# Substitutions in a minibinder against a Pseudomonas XRE family transcriptional regulator

The target is an XRE family transcriptional regulator from Pseudomonas.

Target sequence: MRHLVITGFYPDEKQDDSLQFELAVKDYELNQALAQLTESKTLEELEPGELELTEHQVRQVADLLKIDFPDGLEYFIGARAGA

Starting minibinder sequence: MSEEEREFLYKLVKRQFRVIKHFMREHMSDEEIKEYVRLGMIQGGVDVSDEEVFNLAYEFLKDMVEELWKKIN

This is the structural model for those sequences.
């Protein structure tokens, strides 16, 4: 089953491209909600690629997932194959 | 295209690549690379139907992906 992963990185000015945040979303219903929220698509309609989340989208995703995202990072969402 | 436009395009592609490098386990297909390029260009406000620009972005990402692949294999 494919699923969404959210990653967080420092801004380019930091000159450090190491991964600072990673969250794999395993719940099917949450994955569908995320795909709809970020791209207005179903999980199955998503294409390869990493979508950078706007600040507004980060807040919406935080509400949906009931989590806090660390400040000062840039966030991306992308699909991963289940294998 | 100008040097500034080329640098902007490179940065768009690099934003896709910095995520890819943390999860790539198998050699990416050319079609998969093209899909990442397409999304990066759309997010950067670059016309994806401009074939010359698309091909340059594809070459940027392909070079990054192939270099990474050689290092992990």
């Amino acid at each position: 089953m494919r699923h969404l992963v959210i990653t967080g990185f420092y801004p380019d000015e930091k000159q450090d491209d190491s991964l600072q945040f990673e969250l794999a979303v395993k719940d099917y219903e949450l994955n569908q909600a995320l795909a709809q929220l970020t791209e207005s698509k179903t999980l199955e309609e998503l294409e390869p690629g990493e979508l950078e989340l706007t600040e507004h989208q980060v807040r919406q995703v935080a509400d949906l997932l009931k989590i806090d995202f660390p400040d000062g990072l840039e966030y991306f969402i992308g699909a991963r194959a289940g294998a | 295209m100008s040097e500034e436009e080329r640098e902007f395009l490179y940065k768009l592609v690099k934003r896709q690549f910095r995520v890819i490098k943390h999860f790539m386990r198998e050699h990416m297909s050319d079609e998969e690379i093209k899909e990442y390029v397409r999304l990066g260009m759309i997010q950067g406000g670059v016309d994806v139907s401009d074939e010359e620009v698309f091909n340059l972005a594809y070459e940027f990402l392909k070079d990054m992906v192939e270099e990474l692949w050689k290092k992990i294999n």

All structures and outcomes described here are computed predictions, and none has been checked by experiment.

## Contacts around the target's Glu47 to Glu52 loop

The first candidate carries p.Glu35Gly in binder helix 2, and predicted affinity rises sharply. Glu35 rests against target Pro48 but brings its negative charge close to target Glu47, whereas glycine only grazes the loop. Relief of this repulsion is a likely explanation, although binder Tyr36 also gains contact with target Glu50, and binder Arg15 loses contact with target Phe76. This candidate becomes the working design.

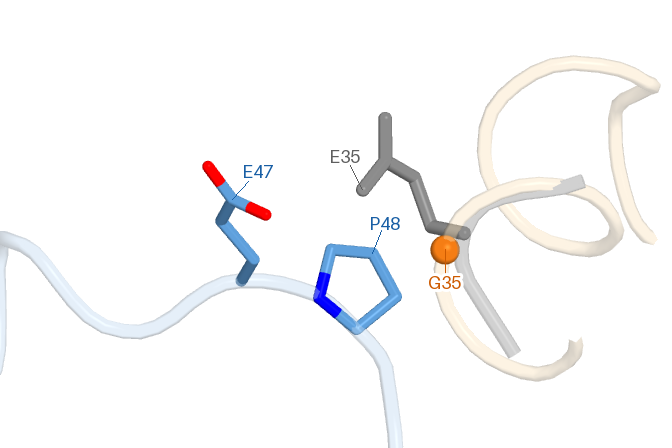
The p.Glu35Gly site beside target Glu47 and Pro48, with the old side chain in gray, the new residue in orange and target residues in blue. Throughout, dashed lines are the polar contacts of just the one model drawn; the text goes by what most predictions agree on, which may be fewer bonds.

In helix 1, p.Gln16Glu is strongly disfavored by the calculation. Gln16 lies against target Glu50 and hydrogen-bonds to its backbone. No reliable placement emerges for the variant, but glutamate lacks the amide's hydrogen-bond donor and would bring a negative charge to an acidic loop.

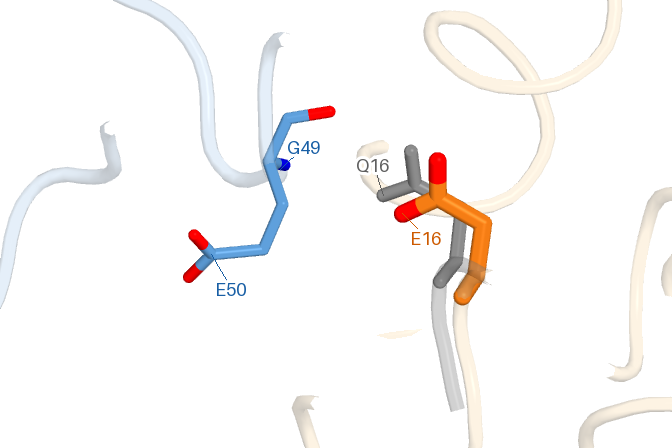
Binder p.Gln16Glu with target Gly49 and Glu50.

The candidate with p.Glu32His, in helix 2, ranks worse than the working design. Histidine settles against target Pro48, which the glutamate scarcely reaches, so the contacts do not explain the decline.

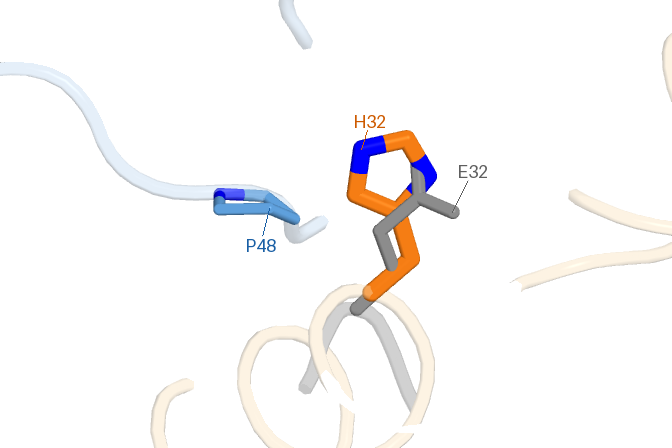
Binder p.Glu32His beside target Pro48.

Further along helix 2, p.Gly40Ala is predicted to be tolerated, with essentially no change in rank. Neither residue keeps a consistent contact with the target, which may be why an added methyl group matters little. The working design retains Gly40.

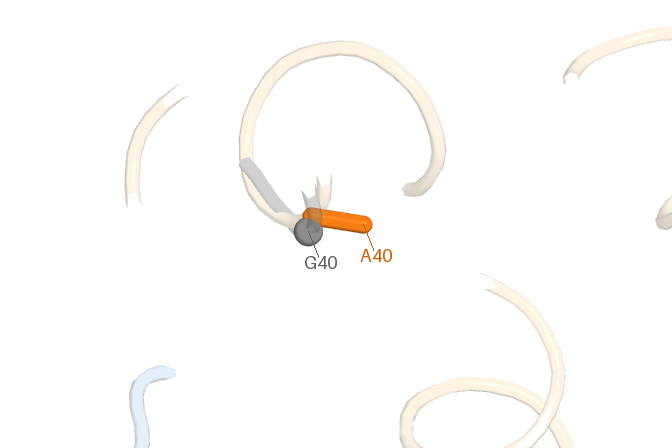
The p.Gly40Ala site, with no target residue near enough to be drawn.

Predicted affinity falls steeply with p.Gln43Arg, also in helix 2. Gln43 leans on target Leu51 and hydrogen-bonds to the backbone of target Glu52; arginine merely rests against Glu52, forming no salt bridge. Elsewhere, binder Val19 loses target Phe76, while binder Phe23 reaches target Thr7 and Glu22. A complementary charge apparently cannot replace a well-placed backbone hydrogen bond.

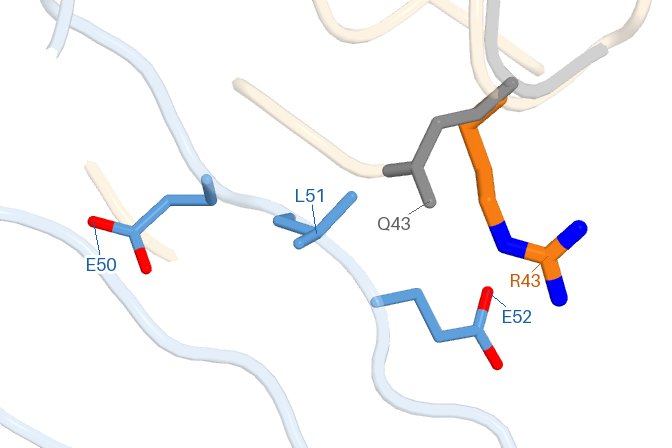
Binder p.Gln43Arg alongside target Glu50, Leu51 and Glu52.

## Side chains facing target Asp17, Gly49 and Arg80

The helix 1 substitution p.Lys21His is expected to hurt considerably. Lys21 forms a salt bridge with target Asp17, whereas the shorter, mostly neutral histidine finds no lasting partner. Binder Arg18 also loses a hydrogen bond to the backbone of target Tyr10, and binder Tyr36 parts from target Glu50. These losses seem to outweigh new contacts from binder Phe23 to target Thr7 and Glu22.

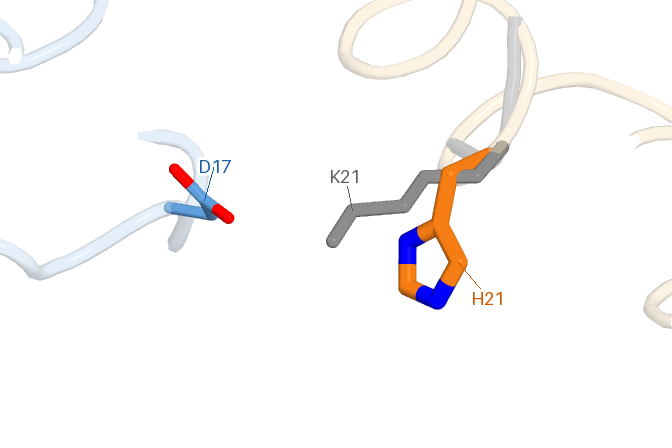
Binder p.Lys21His opposite target Asp17.

The calculation disfavors p.Leu39Ile in helix 2. Leucine spans target Gly49, Glu50 and Leu51, while isoleucine reaches only Gly49. Isoleucine branches nearer the backbone, and its bulk may be awkwardly placed beside this loop.

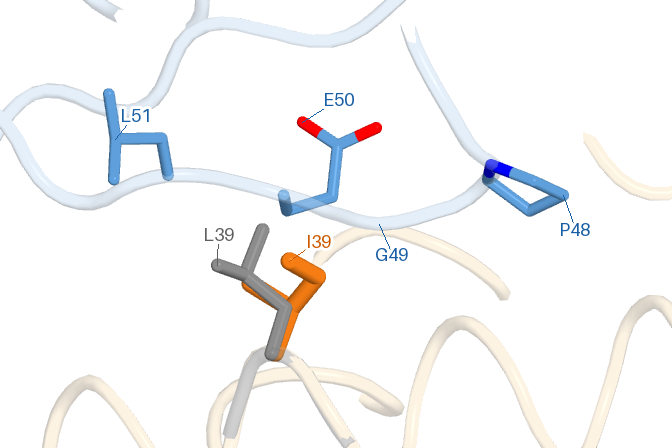
Binder p.Leu39Ile against the target loop from Pro48 to Leu51.

With p.Phe23Tyr in helix 1, predicted affinity falls. The ring stays against target Arg80, adds contacts with target Thr7 and Glu22, and hydrogen-bonds to the latter. Binder Tyr36 meanwhile gains a hydrogen bond to target Arg80 but loses its packing against target Glu50. That rearrangement, or the cost of stripping water from the new hydroxyl, may outweigh the added bonds.

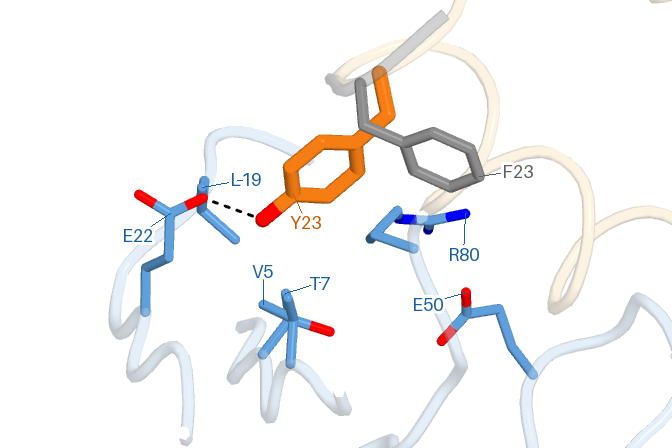
Binder p.Phe23Tyr among target residues including Thr7, Glu22, Glu50 and Arg80.

## The patch around target Phe9 and the central stretch of the acidic loop

In helix 1, p.Arg18Asn is predicted to be highly damaging. Arg18 lies across target Phe9, hydrogen-bonds to the backbone of target Tyr10 and forms salt bridges with target Asp12 and Glu74. The variant cannot be positioned with confidence; a short, neutral asparagine presumably lacks both the reach and the charge for this site.

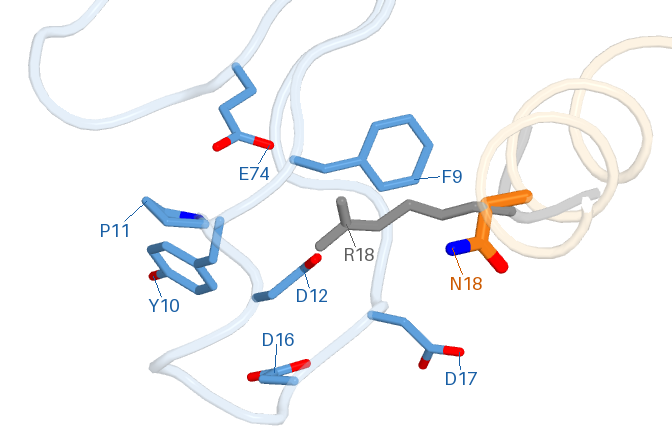
The p.Arg18Asn variant laid onto the working design's pose, near target Phe9, Tyr10, Asp12 and Glu74.

Removing a hydroxyl from helix 2 through p.Tyr36Phe gives a candidate that ranks far worse. Both rings cover target Pro48, Gly49 and Glu50. The hydroxyl therefore appears important, although the contacts do not reveal why.

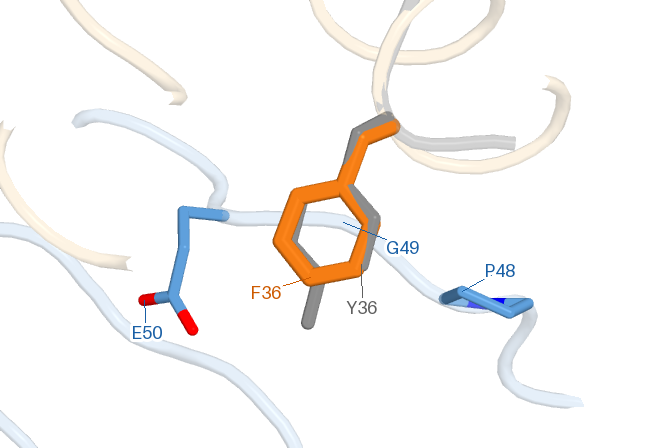
Binder p.Tyr36Phe over target Pro48, Gly49 and Glu50.

Back in helix 1, p.Arg18Lys is favored by the calculation. Lysine preserves the contact with target Phe9 and the salt bridge with target Asp12. It gives up the bonds to target Tyr10 and Glu74, and instead lies against target Asp17 and Phe76. Taken with the asparagine result, this suggests that the site suits a long, positive side chain, with the slimmer lysine fitting the aromatic surface better. Lys18 enters the working design.

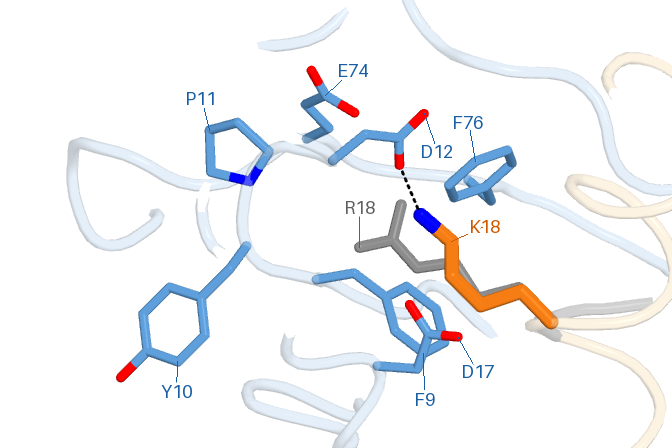
Binder p.Arg18Lys among target residues including Phe9, Asp12, Asp17, Glu74 and Phe76.

The helix 2 substitution p.Leu39Ser is predicted to be advantageous and is carried forward. Serine keeps the contact with target Gly49 and relinquishes target Glu50 and Leu51. Isoleucine does the same yet ranks worse, so the contacts alone cannot account for either outcome. Possibly a small, polar residue lets the loop sit more comfortably than either bulky hydrophobe does.

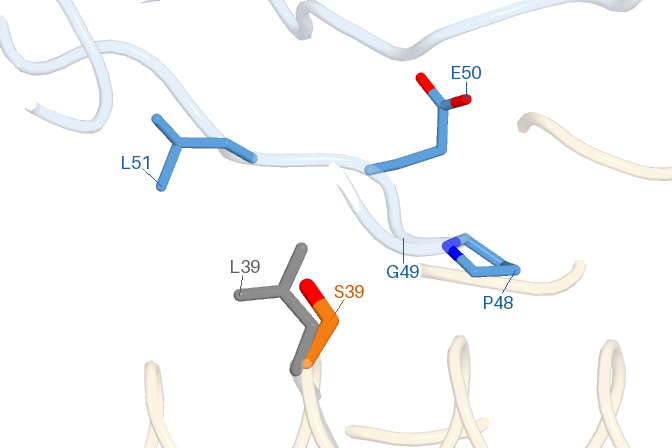
Binder p.Leu39Ser beside the target loop from Pro48 to Leu51.

One helical turn away, p.Gln43Val makes predicted affinity fall sharply. In the current working design, Gln43 hydrogen-bonds to the backbone of target Glu50 and Glu52 and touches target Leu51. Valine retains only the Leu51 contact. Since arginine also forfeits backbone bonding, the glutamine amide is probably what matters here.

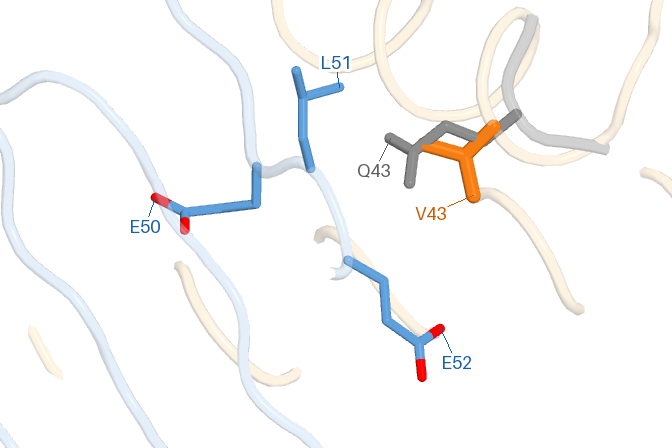
Binder p.Gln43Val with target Glu50, Leu51 and Glu52.

## Helix 1 across the target's strands and loops

The candidate bearing p.Arg15Tyr ranks far worse. Arg15 forms salt bridges with target Asp12, Glu52 and Glu74, whereas tyrosine touches and hydrogen-bonds to Asp12 alone. A neutral ring seems a poor replacement for a broad, positive guanidinium group amid clustered carboxylates.

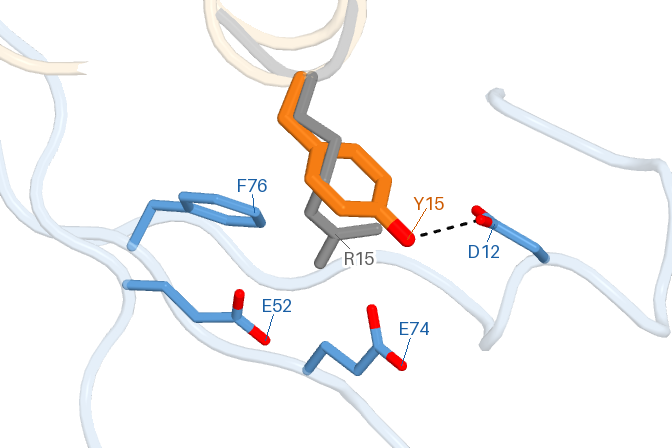
Binder p.Arg15Tyr near target Asp12, Glu52, Glu74 and Phe76.

The calculation heavily disfavors p.Val19Leu. Both residues sit against target Phe9, Glu50 and Phe76, but with leucine, binder Gln16 no longer packs against target Glu50 and binder Lys18 loses target Phe76. The larger side chain may wedge its neighbors away from the surface.

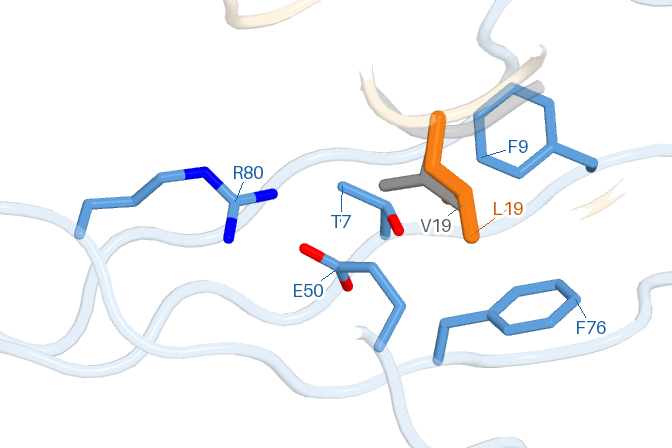
Binder p.Val19Leu among target residues including Phe9, Glu50 and Phe76.

Introducing an acid through p.Phe23Asp is expected to hurt. Aspartate maintains the contact with target Arg80 and adds a salt bridge to it, while binder Ser39 gains a hydrogen bond to the backbone of target Glu50. However, the new charge lies close to target Glu22. Repulsion and the loss of the ring plausibly cost more than these bonds return.

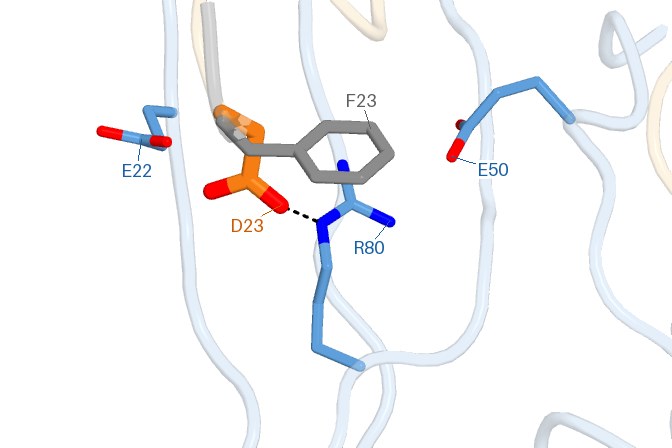
Binder p.Phe23Asp with target Glu22, Glu50 and Arg80.

For p.Gln16Ser, the fall in predicted affinity is large. Glutamine's packing and backbone hydrogen bond at target Glu50 disappear, and serine makes no persistent contact. Binder Lys18 loses target Phe76 and binder Tyr36 loses target Pro48, although binder Ser39 picks up a bond to the target's Glu50 backbone. Together with the glutamate variant, this suggests that both the length and the amide of Gln16 count.

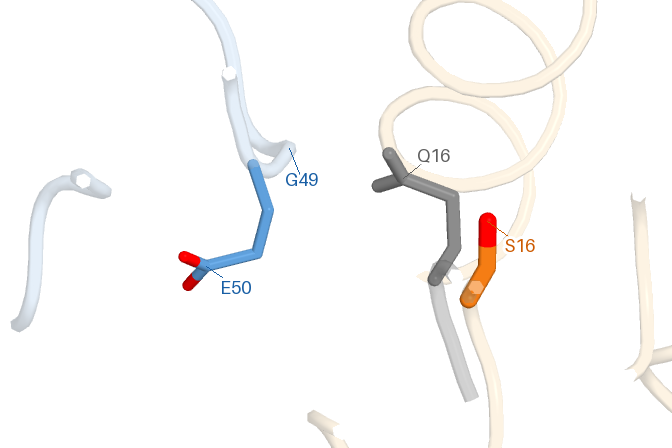
Binder p.Gln16Ser beside target Gly49 and Glu50.

The substitution p.Val19His is predicted to be severely damaging. Histidine meets target Phe9, Glu50 and Phe76, just as valine does. Around it, binder Tyr36 loses target Glu50, binder Ser39 bonds to that residue's backbone, and binder Phe23 gains target Thr7. As with leucine, the site seems too tight for a larger residue, and burying a polar ring may add to the cost.

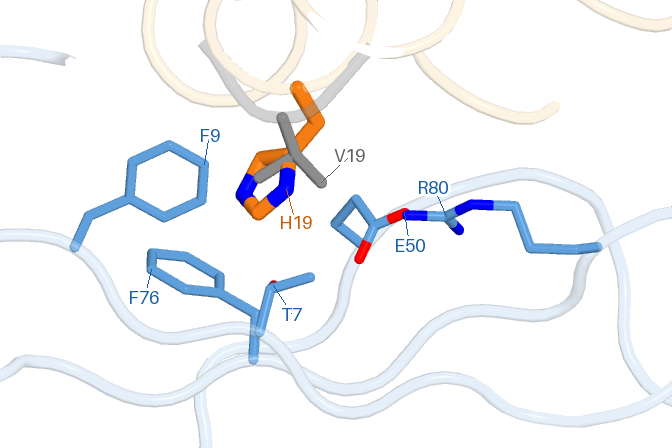
Binder p.Val19His among target residues including Thr7, Phe9, Glu50 and Phe76.

## The rim beside target Glu47

In helix 2, p.Arg38Lys leaves predicted affinity about where it is. Although Arg38 forms a salt bridge with target Glu47 in the starting design, it only brushes that residue in the working design, as does lysine. A peripheral exchange that preserves charge apparently matters little, and Arg38 stays.

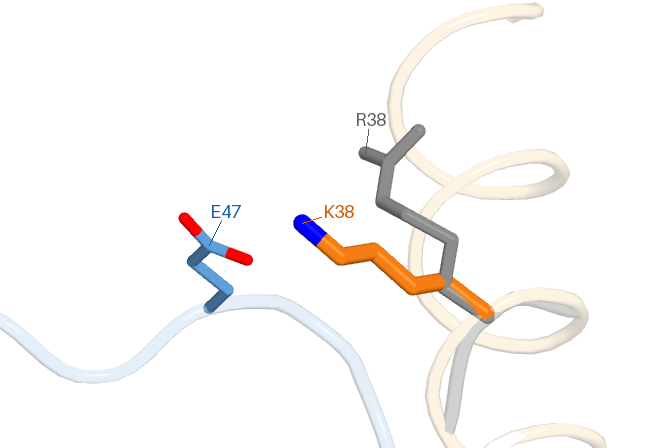
Binder p.Arg38Lys next to target Glu47.

## The interface as a whole

The best design combines p.Glu35Gly, p.Arg18Lys and p.Leu39Ser. It ranks far better than the starting design, and its interface is predicted with confidence.

Final sequence: MSEEEREFLYKLVKRQFKVIKHFMREHMSDEEIKGYVRSGMIQGGVDVSDEEVFNLAYEFLKDMVEELWKKIN

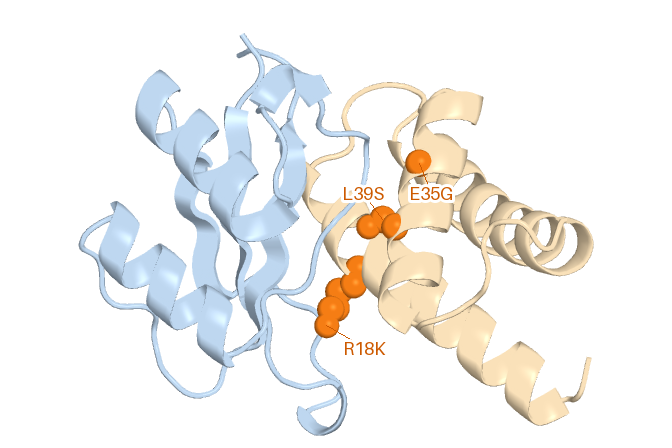
The final complex, with the target in pale blue, the binder in pale orange and the side chains that differ from the start as orange spheres.

On binder helix 1, the predictions favor long, positive side chains facing the target's acids: Arg15 among target Asp12, Glu52 and Glu74, Lys18 at target Asp12, and Lys21 at target Asp17. They also favor a compact, hydrophobic Val19 against target Phe9 and Phe76, and the plain ring of Phe23 against target Arg80. Binder His22 contacts target Phe9, Ser18 and Leu19 and the backbone of target Asp17, but its preferences are untested.

Along the target's acidic loop, the predictions favor binder Gln16 and Gln43 for backbone hydrogen bonds, Tyr36 with its hydroxyl, and the small residues Gly35 and Ser39. Conservative changes at binder positions 38 and 40 appear neutral. The calculations argue against acids at binder positions 16, 23 and 35, extra bulk at 19, histidine at 32, isoleucine at 39, and loss of positive charge at 15, 18 or 21. Across these candidates, suitable size, charge and hydrogen bonding to the target backbone are better guides to predicted affinity than added contact alone.